Nanobody edits against a Glomeromycetes kinase domain

An arginine on a target helix stood out at this site, held by an aspartate of the nanobody and flanked by its aromatic side chains. The target was a protein kinase domain-containing protein from Glomeromycetes, and the site was a mostly helical surface of basic residues and exposed leucines. All structures and changes in binding described here are computational predictions, and none was observed in an experiment.

Target sequence: MQNEIKIYKVLTNIQGKYIPKLVCYGHYEGGMSFIIGTTLVGTTLGDHITEQQKTKAIEALKAIHDHGVLHNDVRKENILINDNGNVHIIDFGMASLEDLKKKRKSFNRELLELSRLLDYYTM

Starting nanobody: QVKLEESGGGLVQAGGSLRLSCAASGSVSSISVMGWFRQAPGKEREFVADILSEIGHTYYADSVKGRFTIYRDNYKNTVYLQMNSLKPEDTAVYYCNAEDFRRNADYWGQGTQVTVSS

Predicted structure:
């Protein structure tokens, strides 16, 4: 979706660090489909993650929030973690730009949802 | 019910410091976020800073970033706002706010006056 491209552009400063780099995008022949190509950044959550990996995931979402972006689809499939402990958040198809000061509740709720999700994996 | 009691307001000269306190009592175990808002005469209430109870992350309005620090007491359900390098434009009633996301409830204190003279 073209909104996702807008979100990636807003997040230019954290591409490759906390989210994938945007490589290409466009419509393809024969349909109304919109395609986004990004770099490969890791695998989805396994059965267990470390406290350090949890901290880095929360850091990643915080960085996204600091740019006024609400992810709106925080779940395990959208969190990629590699063996080096690097974390990237993917799939901004539901994401929105919001006023950080006016939407404090939404940003705080999303960060707490990620924390609770990750607690399940850090047993 | 959660009850919030602010203290620490007062009169201070520009460049000075104050520390506000907000003590929460009652059903405090479900509080998700505590924070501070302020309202100057004739203006709308505006966000100042908040802190997430579970993970300790903080956020500040741009106008106070670098001058104000929010932090909490682990045992007393008390949140503090350390206000340094105060300016006359910081003059306002400061309100403590607590949110309980599970119950979809928020709570407000009575406010404490901060006056910064030039």
């Amino acid at each position: 979706m073209q909104n996702e491209i807008k979100i990636y552009k807003v997040l230019t400063n954290i591409q490759g660090k906390y989210i994938p780099k945007l490589v290409c995008y466009g419509h393809y022949e024969g349909g109304m489909s919109f395609i986004i190509g990004t770099t490969l950044v890791g695998t989805t959550l396994g059965d267990h993650i470390t406290e350090q990996q949890k901290t880095k995931a929360i850091e990643a979402l915080k960085a996204i929030h600091d740019h006024g972006v609400l992810h709106n689809d925080v779940r395990k499939e959208n969190i990629l973690i590699n063996d080096n402990g690097n974390v990237h958040i993917i799939d901004f198809g539901m994401a929105s730009l919001e006023d950080l000061k006016k939407k404090r509740k939404s940003f705080n709720r999303e960060l707490l949802e990620l924390s609770r999700l990750l607690d399940y994996y850090t047993m | 019910q959660v009850k919030l009691e602010e203290s620490g307001g007062g009169l201070v000269q520009a460049g000075g410091s104050l520390r506000l306190s907000c003590a929460a009592s009652g059903s405090v175990s479900s509080i998700s976020v505590m924070g501070w808002f302020r309202q100057a005469p004739g203006k709308e209430r505006e966000f100042v800073a908040d802190i997430l109870s579970e993970i300790g992350h903080t956020y500040y309005a741009d106008s106070v970033k670098g001058r104000f620090t929010i932090y909490r007491d682990n045992y007393k359900n008390t949140v503090y706002l350390q206000m340094n390098s105060l300016k006359p434009e910081d003059t306002a009633v400061y309100y403590c706010n607590a949110e309980d996301f599970r119950r979809n409830a928020d709570y407000w204190g009575q406010g404490t006056q901060v006056t910064v003279s030039s």

Residues are numbered sequentially along each chain, with no antibody numbering scheme. The arginine was target R104. Binder D50 formed a salt bridge with it and a hydrogen bond to target N108, while binder F47 and Y59 lay against it. Further along the helix, binder L52 and F101 covered the surface around target L112. Each candidate was made from, and compared with, the best design so far, called the incumbent.

The first candidate carried Y59->F in CDR2, where the tyrosine rested on target L100 and R104. The predicted effect was neutral. Phenylalanine stayed against R104 but lost L100, suggesting that the hydroxyl and the L100 contact added little in this setting.

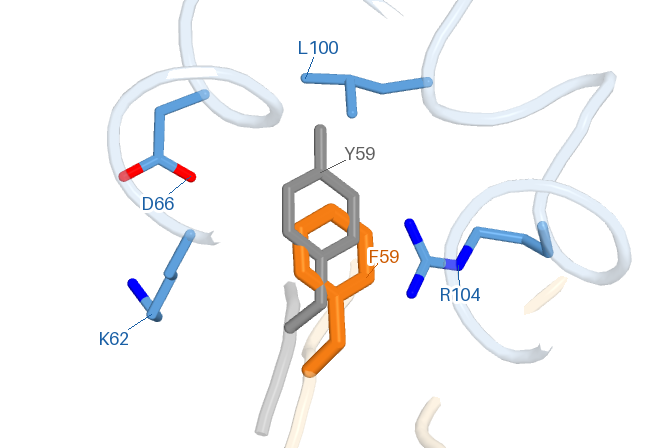
Y59->F near target K62, D66, L100 and R104, with the old side chain in gray, the new one in orange and target residues in blue. The close-ups each come from a single predicted structure, whose polar contacts are dashed; the text counts only contacts that most of the models share.

Y59->R replaced the same ring, which lay on target L100 and R104, with a long cationic chain. This too was neutral in the prediction. The arginine hydrogen-bonded to target H65 and N108, and binder E99 gained a salt bridge with target R104. These polar contacts may have offset the lost packing.

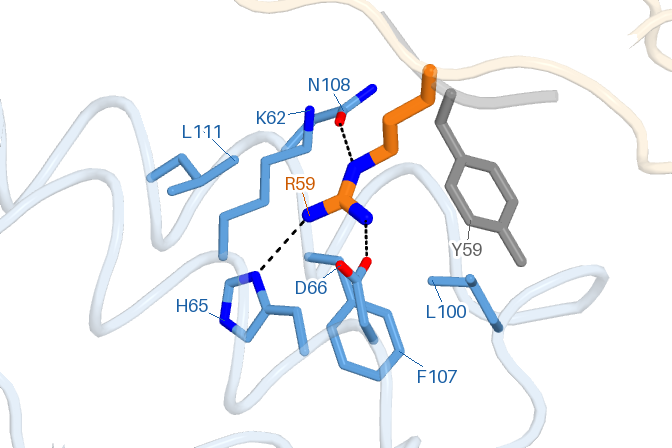
Y59->R among target K62, H65, D66, L100, F107, N108 and L111.

In CDR3, F101->Y added a hydroxyl to the ring lying across target K105, N108, R109 and L112. Predicted binding was essentially unchanged, and the starting design remained the incumbent. Tyrosine kept that footprint and added a hydrogen bond to N108 and a backbone hydrogen bond with R109. Binder I55 reached target L112 and S115, while binder V33 lost N108. Extra hydrogen bonds often bring little, since polar groups must give up water to form them.

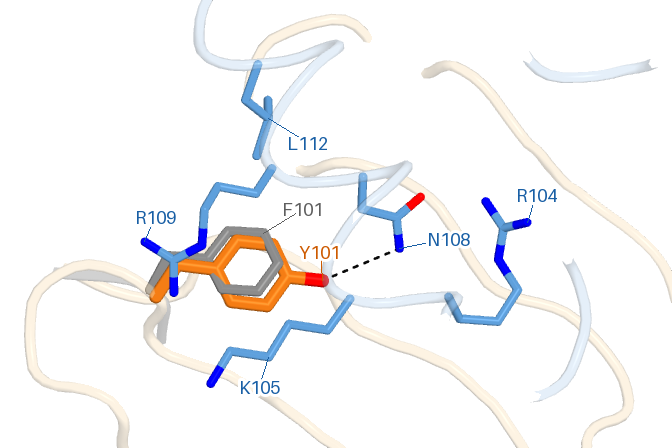
F101->Y beside target R104, K105, N108, R109 and L112.

D50->K reversed the charge of the CDR2 residue that paired with target R104 and hydrogen-bonded to N108. The predicted effect was strongly negative. No reliable bound arrangement emerged, so the lysine's contacts were unknown. Putting a positive charge where R104 had found its acidic partner was the likely cause.

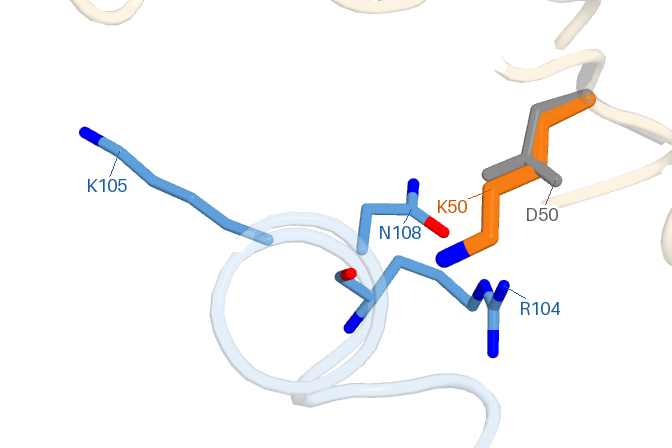
D50->K laid onto the earlier design's pose, with target R104, K105 and N108.

G56->N added a side chain at a CDR2 position that had no consistent contact with the target. The predicted effect was positive, and this candidate became the incumbent. Asparagine made no lasting contact either, so the contacts did not explain the gain. An influence on loop shape was one possibility.

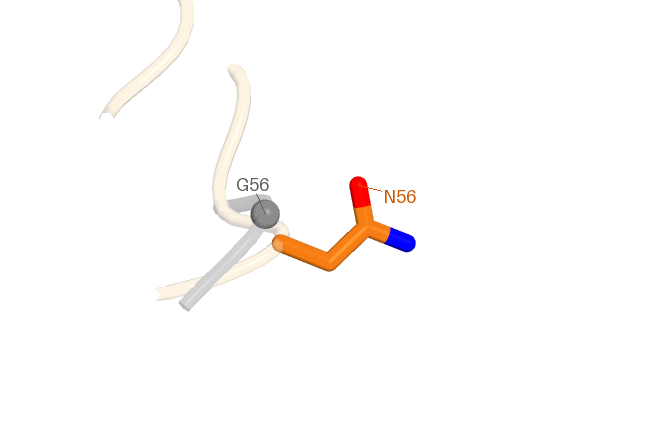
G56->N, with no target residue close enough to be drawn.

Next door, H57->F changed a CDR2 ring that sat against target K62 and L111. Here the prediction was negative. Phenylalanine kept K62 but exchanged L111 for target I58, and binder I55 likewise moved from L111 to I58. The larger, nonpolar ring seemed to draw this part of the loop off L111.

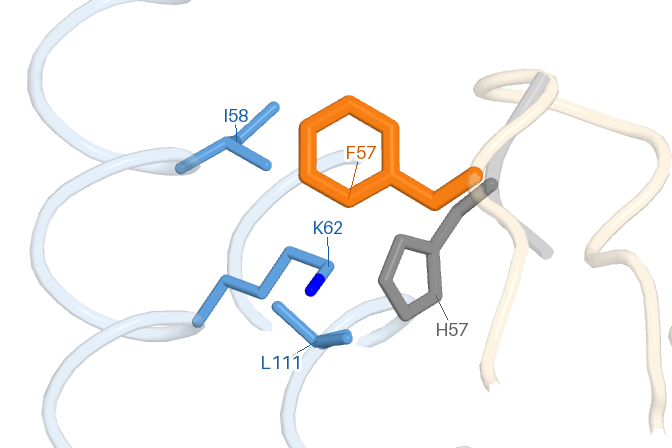
H57->F near target I58, K62 and L111.

L52->I moved the branch point of a CDR2 side chain nestled against target N108, L111 and L112. Its predicted effect was positive, and I52 joined N56 in the incumbent. Isoleucine touched the same residues, and the only new feature was an unpromising approach of binder E54 to the like-charged target D119. The contacts left the gain unexplained, though a stiffer, beta-branched side chain may have fitted the leucine patch better.

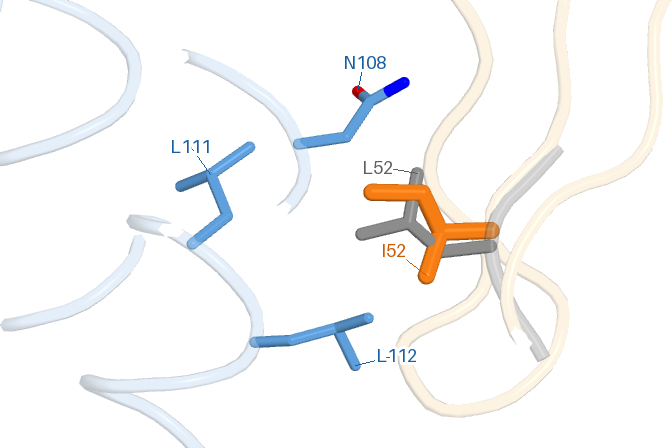
L52->I against target N108, L111 and L112.

Y59->E put an acid in place of the ring on target L100 and R104. The predicted effect was negative. Despite the basic residues nearby, glutamate found no stable partner. Binder V33 also lost target N108, binder I52 lost L112, and binder F101 lost K105. Removing the ring without a replacement contact apparently loosened the wider interface.

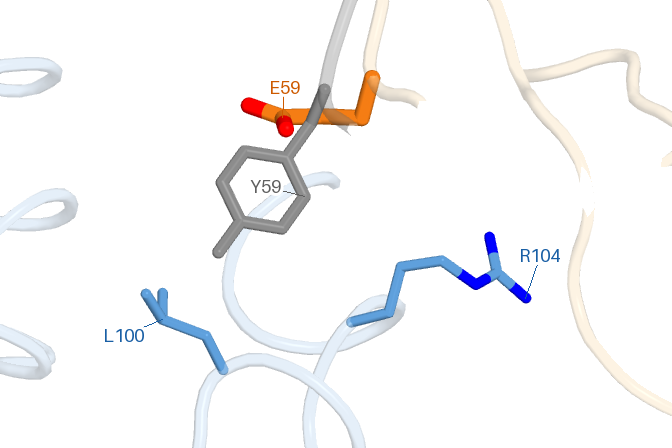
Y59->E near target L100 and R104.

The next candidate combined D50->N with Y59->H, changing both the aspartate bonded to target R104 and N108 and the tyrosine on L100 and R104. Together they had a large negative predicted effect. Binder N50 kept the hydrogen bond to N108 but lost the salt bridge, and H59 had no persistent contact. Binder E99 paired with target R104 instead, while binder V33, I52 and F101 each lost some packing. The missing charge at 50 was a plausible cause, but neither edit was tried alone.

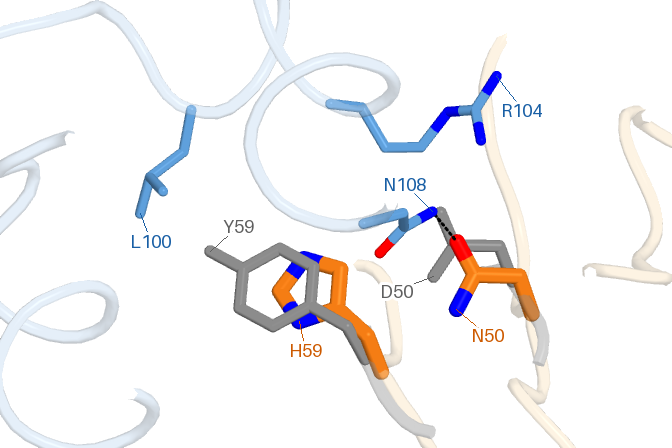
D50->N and Y59->H with target L100, R104 and N108.

F101->R exchanged the CDR3 ring spanning target K105, N108, R109 and L112 for a charged chain. The effect on predicted binding was negative. Arginine touched only R109, bringing like charges together. Since tyrosine had been tolerated here, the position appeared to need a broad ring that could cover the helix.

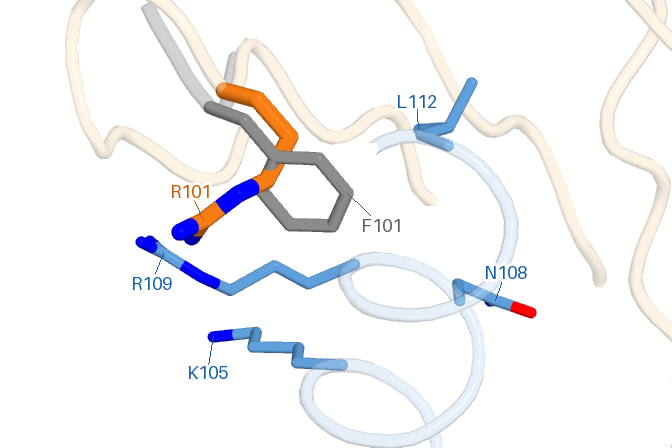
F101->R beside target K105, N108, R109 and L112.

R102->K altered the adjacent CDR3 residue, which had been near target R116 in the starting design but had no regular contact in the incumbent. The predicted effect was negligible, and the edit was not kept. Lysine also stayed clear of the target, although binder N104 gained a hydrogen bond to target K105. An exchange that preserved charge outside the contact surface probably had little to disturb.

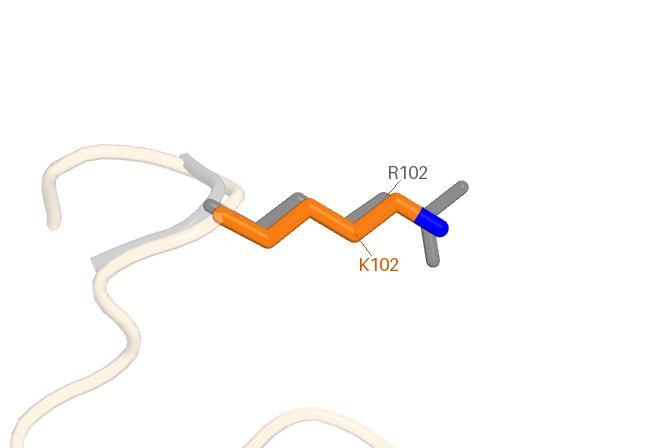
R102->K, with no target residue near enough to be shown.

E54->N neutralized a CDR2 glutamate that leaned on target L112, formed a salt bridge with R116 and lay near D119. The predicted effect came out negative. The shorter asparagine only grazed L112, and binder N104 lost a hydrogen bond to target R109. Glutamate's packing and attraction to R116 had presumably outweighed any repulsion from D119.

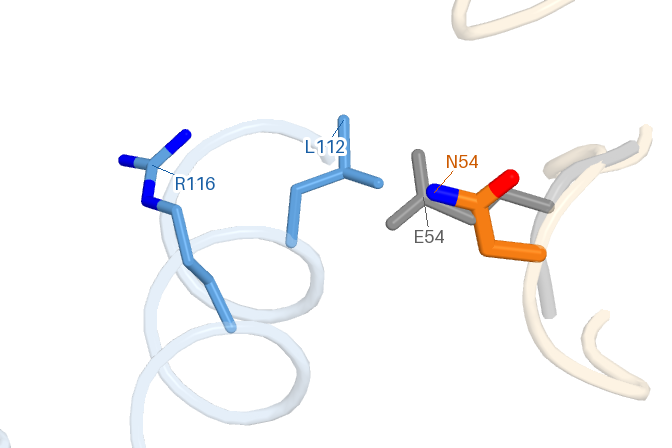
E54->N near target L112 and R116.

V33->Y and Y59->I were made together, enlarging the CDR1 valine on target N108 and removing the ring from target L100 and R104. The predicted effect was strongly negative. Binder Y33 hydrogen-bonded to target R104, and I59 merely brushed N108. Binder S32 reached target L112 and binder E99 paired with R109, but binder I52 lost both L111 and L112, and binder F101 lost K105. A bulky residue at 33 may have pried CDR2 off the leucines, though the two edits could not be separated.

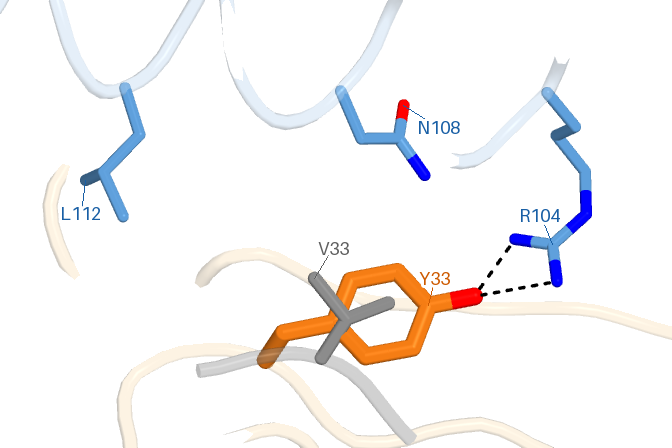
V33->Y with target R104, N108 and L112.

Y59->L tried an aliphatic side chain in place of the tyrosine on target L100 and R104. The prediction was again negative. Leucine held only R104, and binder F101 lost target K105, despite new salt bridges from binder D62 to target K101 and from binder E99 to target R104. Phenylalanine had also lost L100 at no evident cost, so a flat ring may have supported R104 better than a branched chain did.

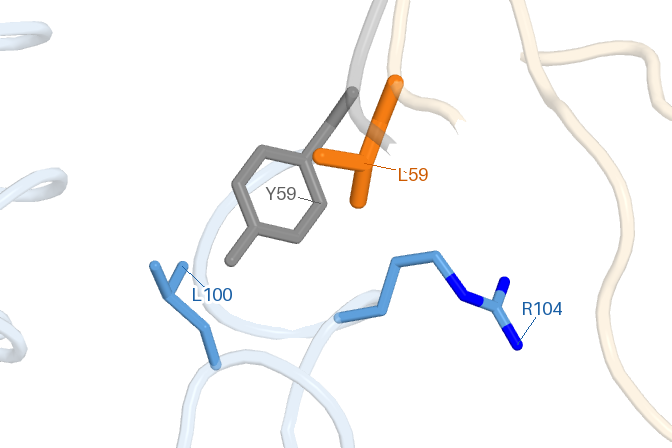
Y59->L near target L100 and R104.

V33->I with Y59->W enlarged both the valine on target N108 and the ring on target L100 and R104. The pair had a negative predicted effect. Binder I33 stayed on N108, and W59 added target F107 and N108 to the tyrosine's contacts. However, binder I52 lost target L112, binder F101 lost K105, and binder N104 lost its hydrogen bond to R109. Added bulk from either edit may have unseated the neighboring loops.

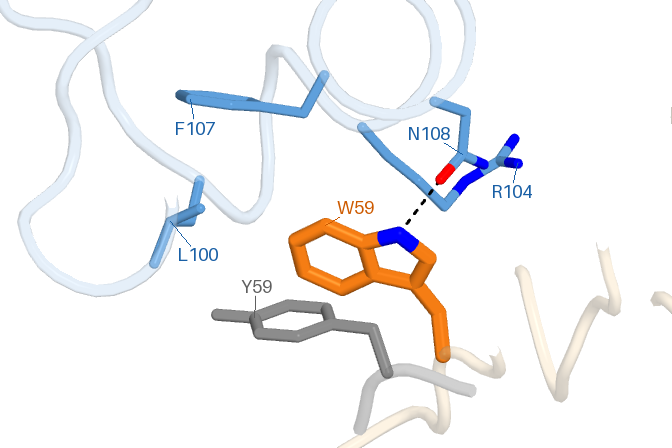
Y59->W among target L100, R104, F107 and N108.

Another candidate paired Y59->E with E99->P. The tyrosine rested on target L100 and R104, while the CDR3 glutamate lay against target K105 and formed a salt bridge with it. The predicted effect was positive, and this candidate became the incumbent. Binder E59 now lay along target L100, K101 and R104 and made a salt bridge with K101, although it was also near the acidic D66. Binder Y60, through a backbone hydrogen bond, and binder D62, through a salt bridge, engaged target K101 too. Binder P99 stayed against K105, S32 reached L112 and E54 moved away from D119, while binder N104 lost its bond to R109.

Y59->E alone had been negative on the same incumbent, so adding the proline made the difference, perhaps by stiffening CDR3 and changing how the nanobody sat. E99->P was never tried alone, so whether it needed E59 remained unknown.

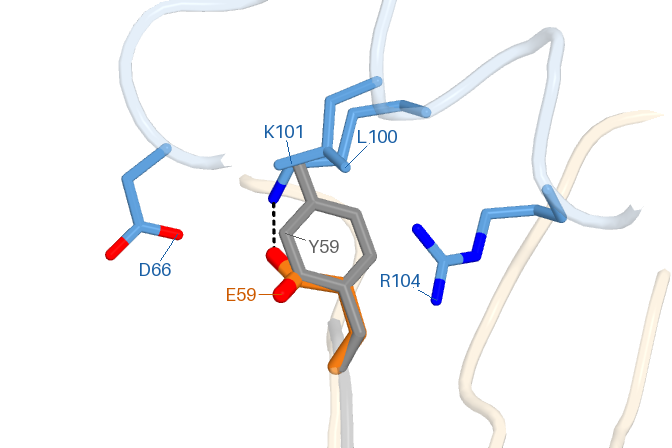
Y59->E with target D66, L100, K101 and R104.

That candidate was the best design overall, carrying L52->I, G56->N, Y59->E and E99->P. Its predicted effect relative to the starting nanobody was strongly positive, and its interface was modelled with confidence.

Final nanobody: QVKLEESGGGLVQAGGSLRLSCAASGSVSSISVMGWFRQAPGKEREFVADIISEINHTEYADSVKGRFTIYRDNYKNTVYLQMNSLKPEDTAVYYCNAPDFRRNADYWGQGTQVTVSS

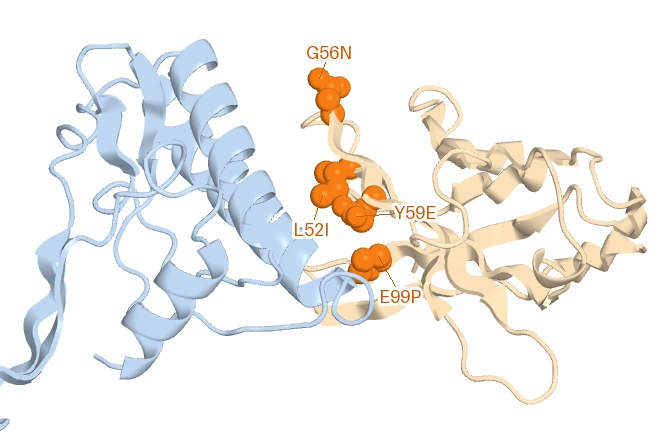
The whole final complex, with the target in pale blue, the binder in pale orange and side chains that differ from the start as orange spheres.

The predictions favored a binder that met this target's basic residues with well-placed acids and covered its leucines closely. Aspartate at binder position 50 served target R104 and N108, with binder F47 alongside. Isoleucine at 52 and histidine at 57 suited the surface around target L111, and phenylalanine or tyrosine at 101 covered the helix from K105 to L112. Glutamate was preferred to asparagine at 54, although in the final model it kept only its L112 packing, with binder S32 hydrogen-bonded to R116. Asparagine at 56 helped without touching the target.

Position 59 depended on its context. Tyrosine, phenylalanine and arginine were comparable in the starting design, while glutamate was favored only with proline at 99, when it joined binder Y60 and D62 around target K101. The predictions argued against a positive charge at 50 or 101, phenylalanine at 57 and leucine at 59. Less certainly, because those edits came in pairs, they also argued against neutralizing 50 or enlarging 33. Across the site, they tended to favor keeping binder positions 52 and 101 seated on the helix over gaining contacts elsewhere.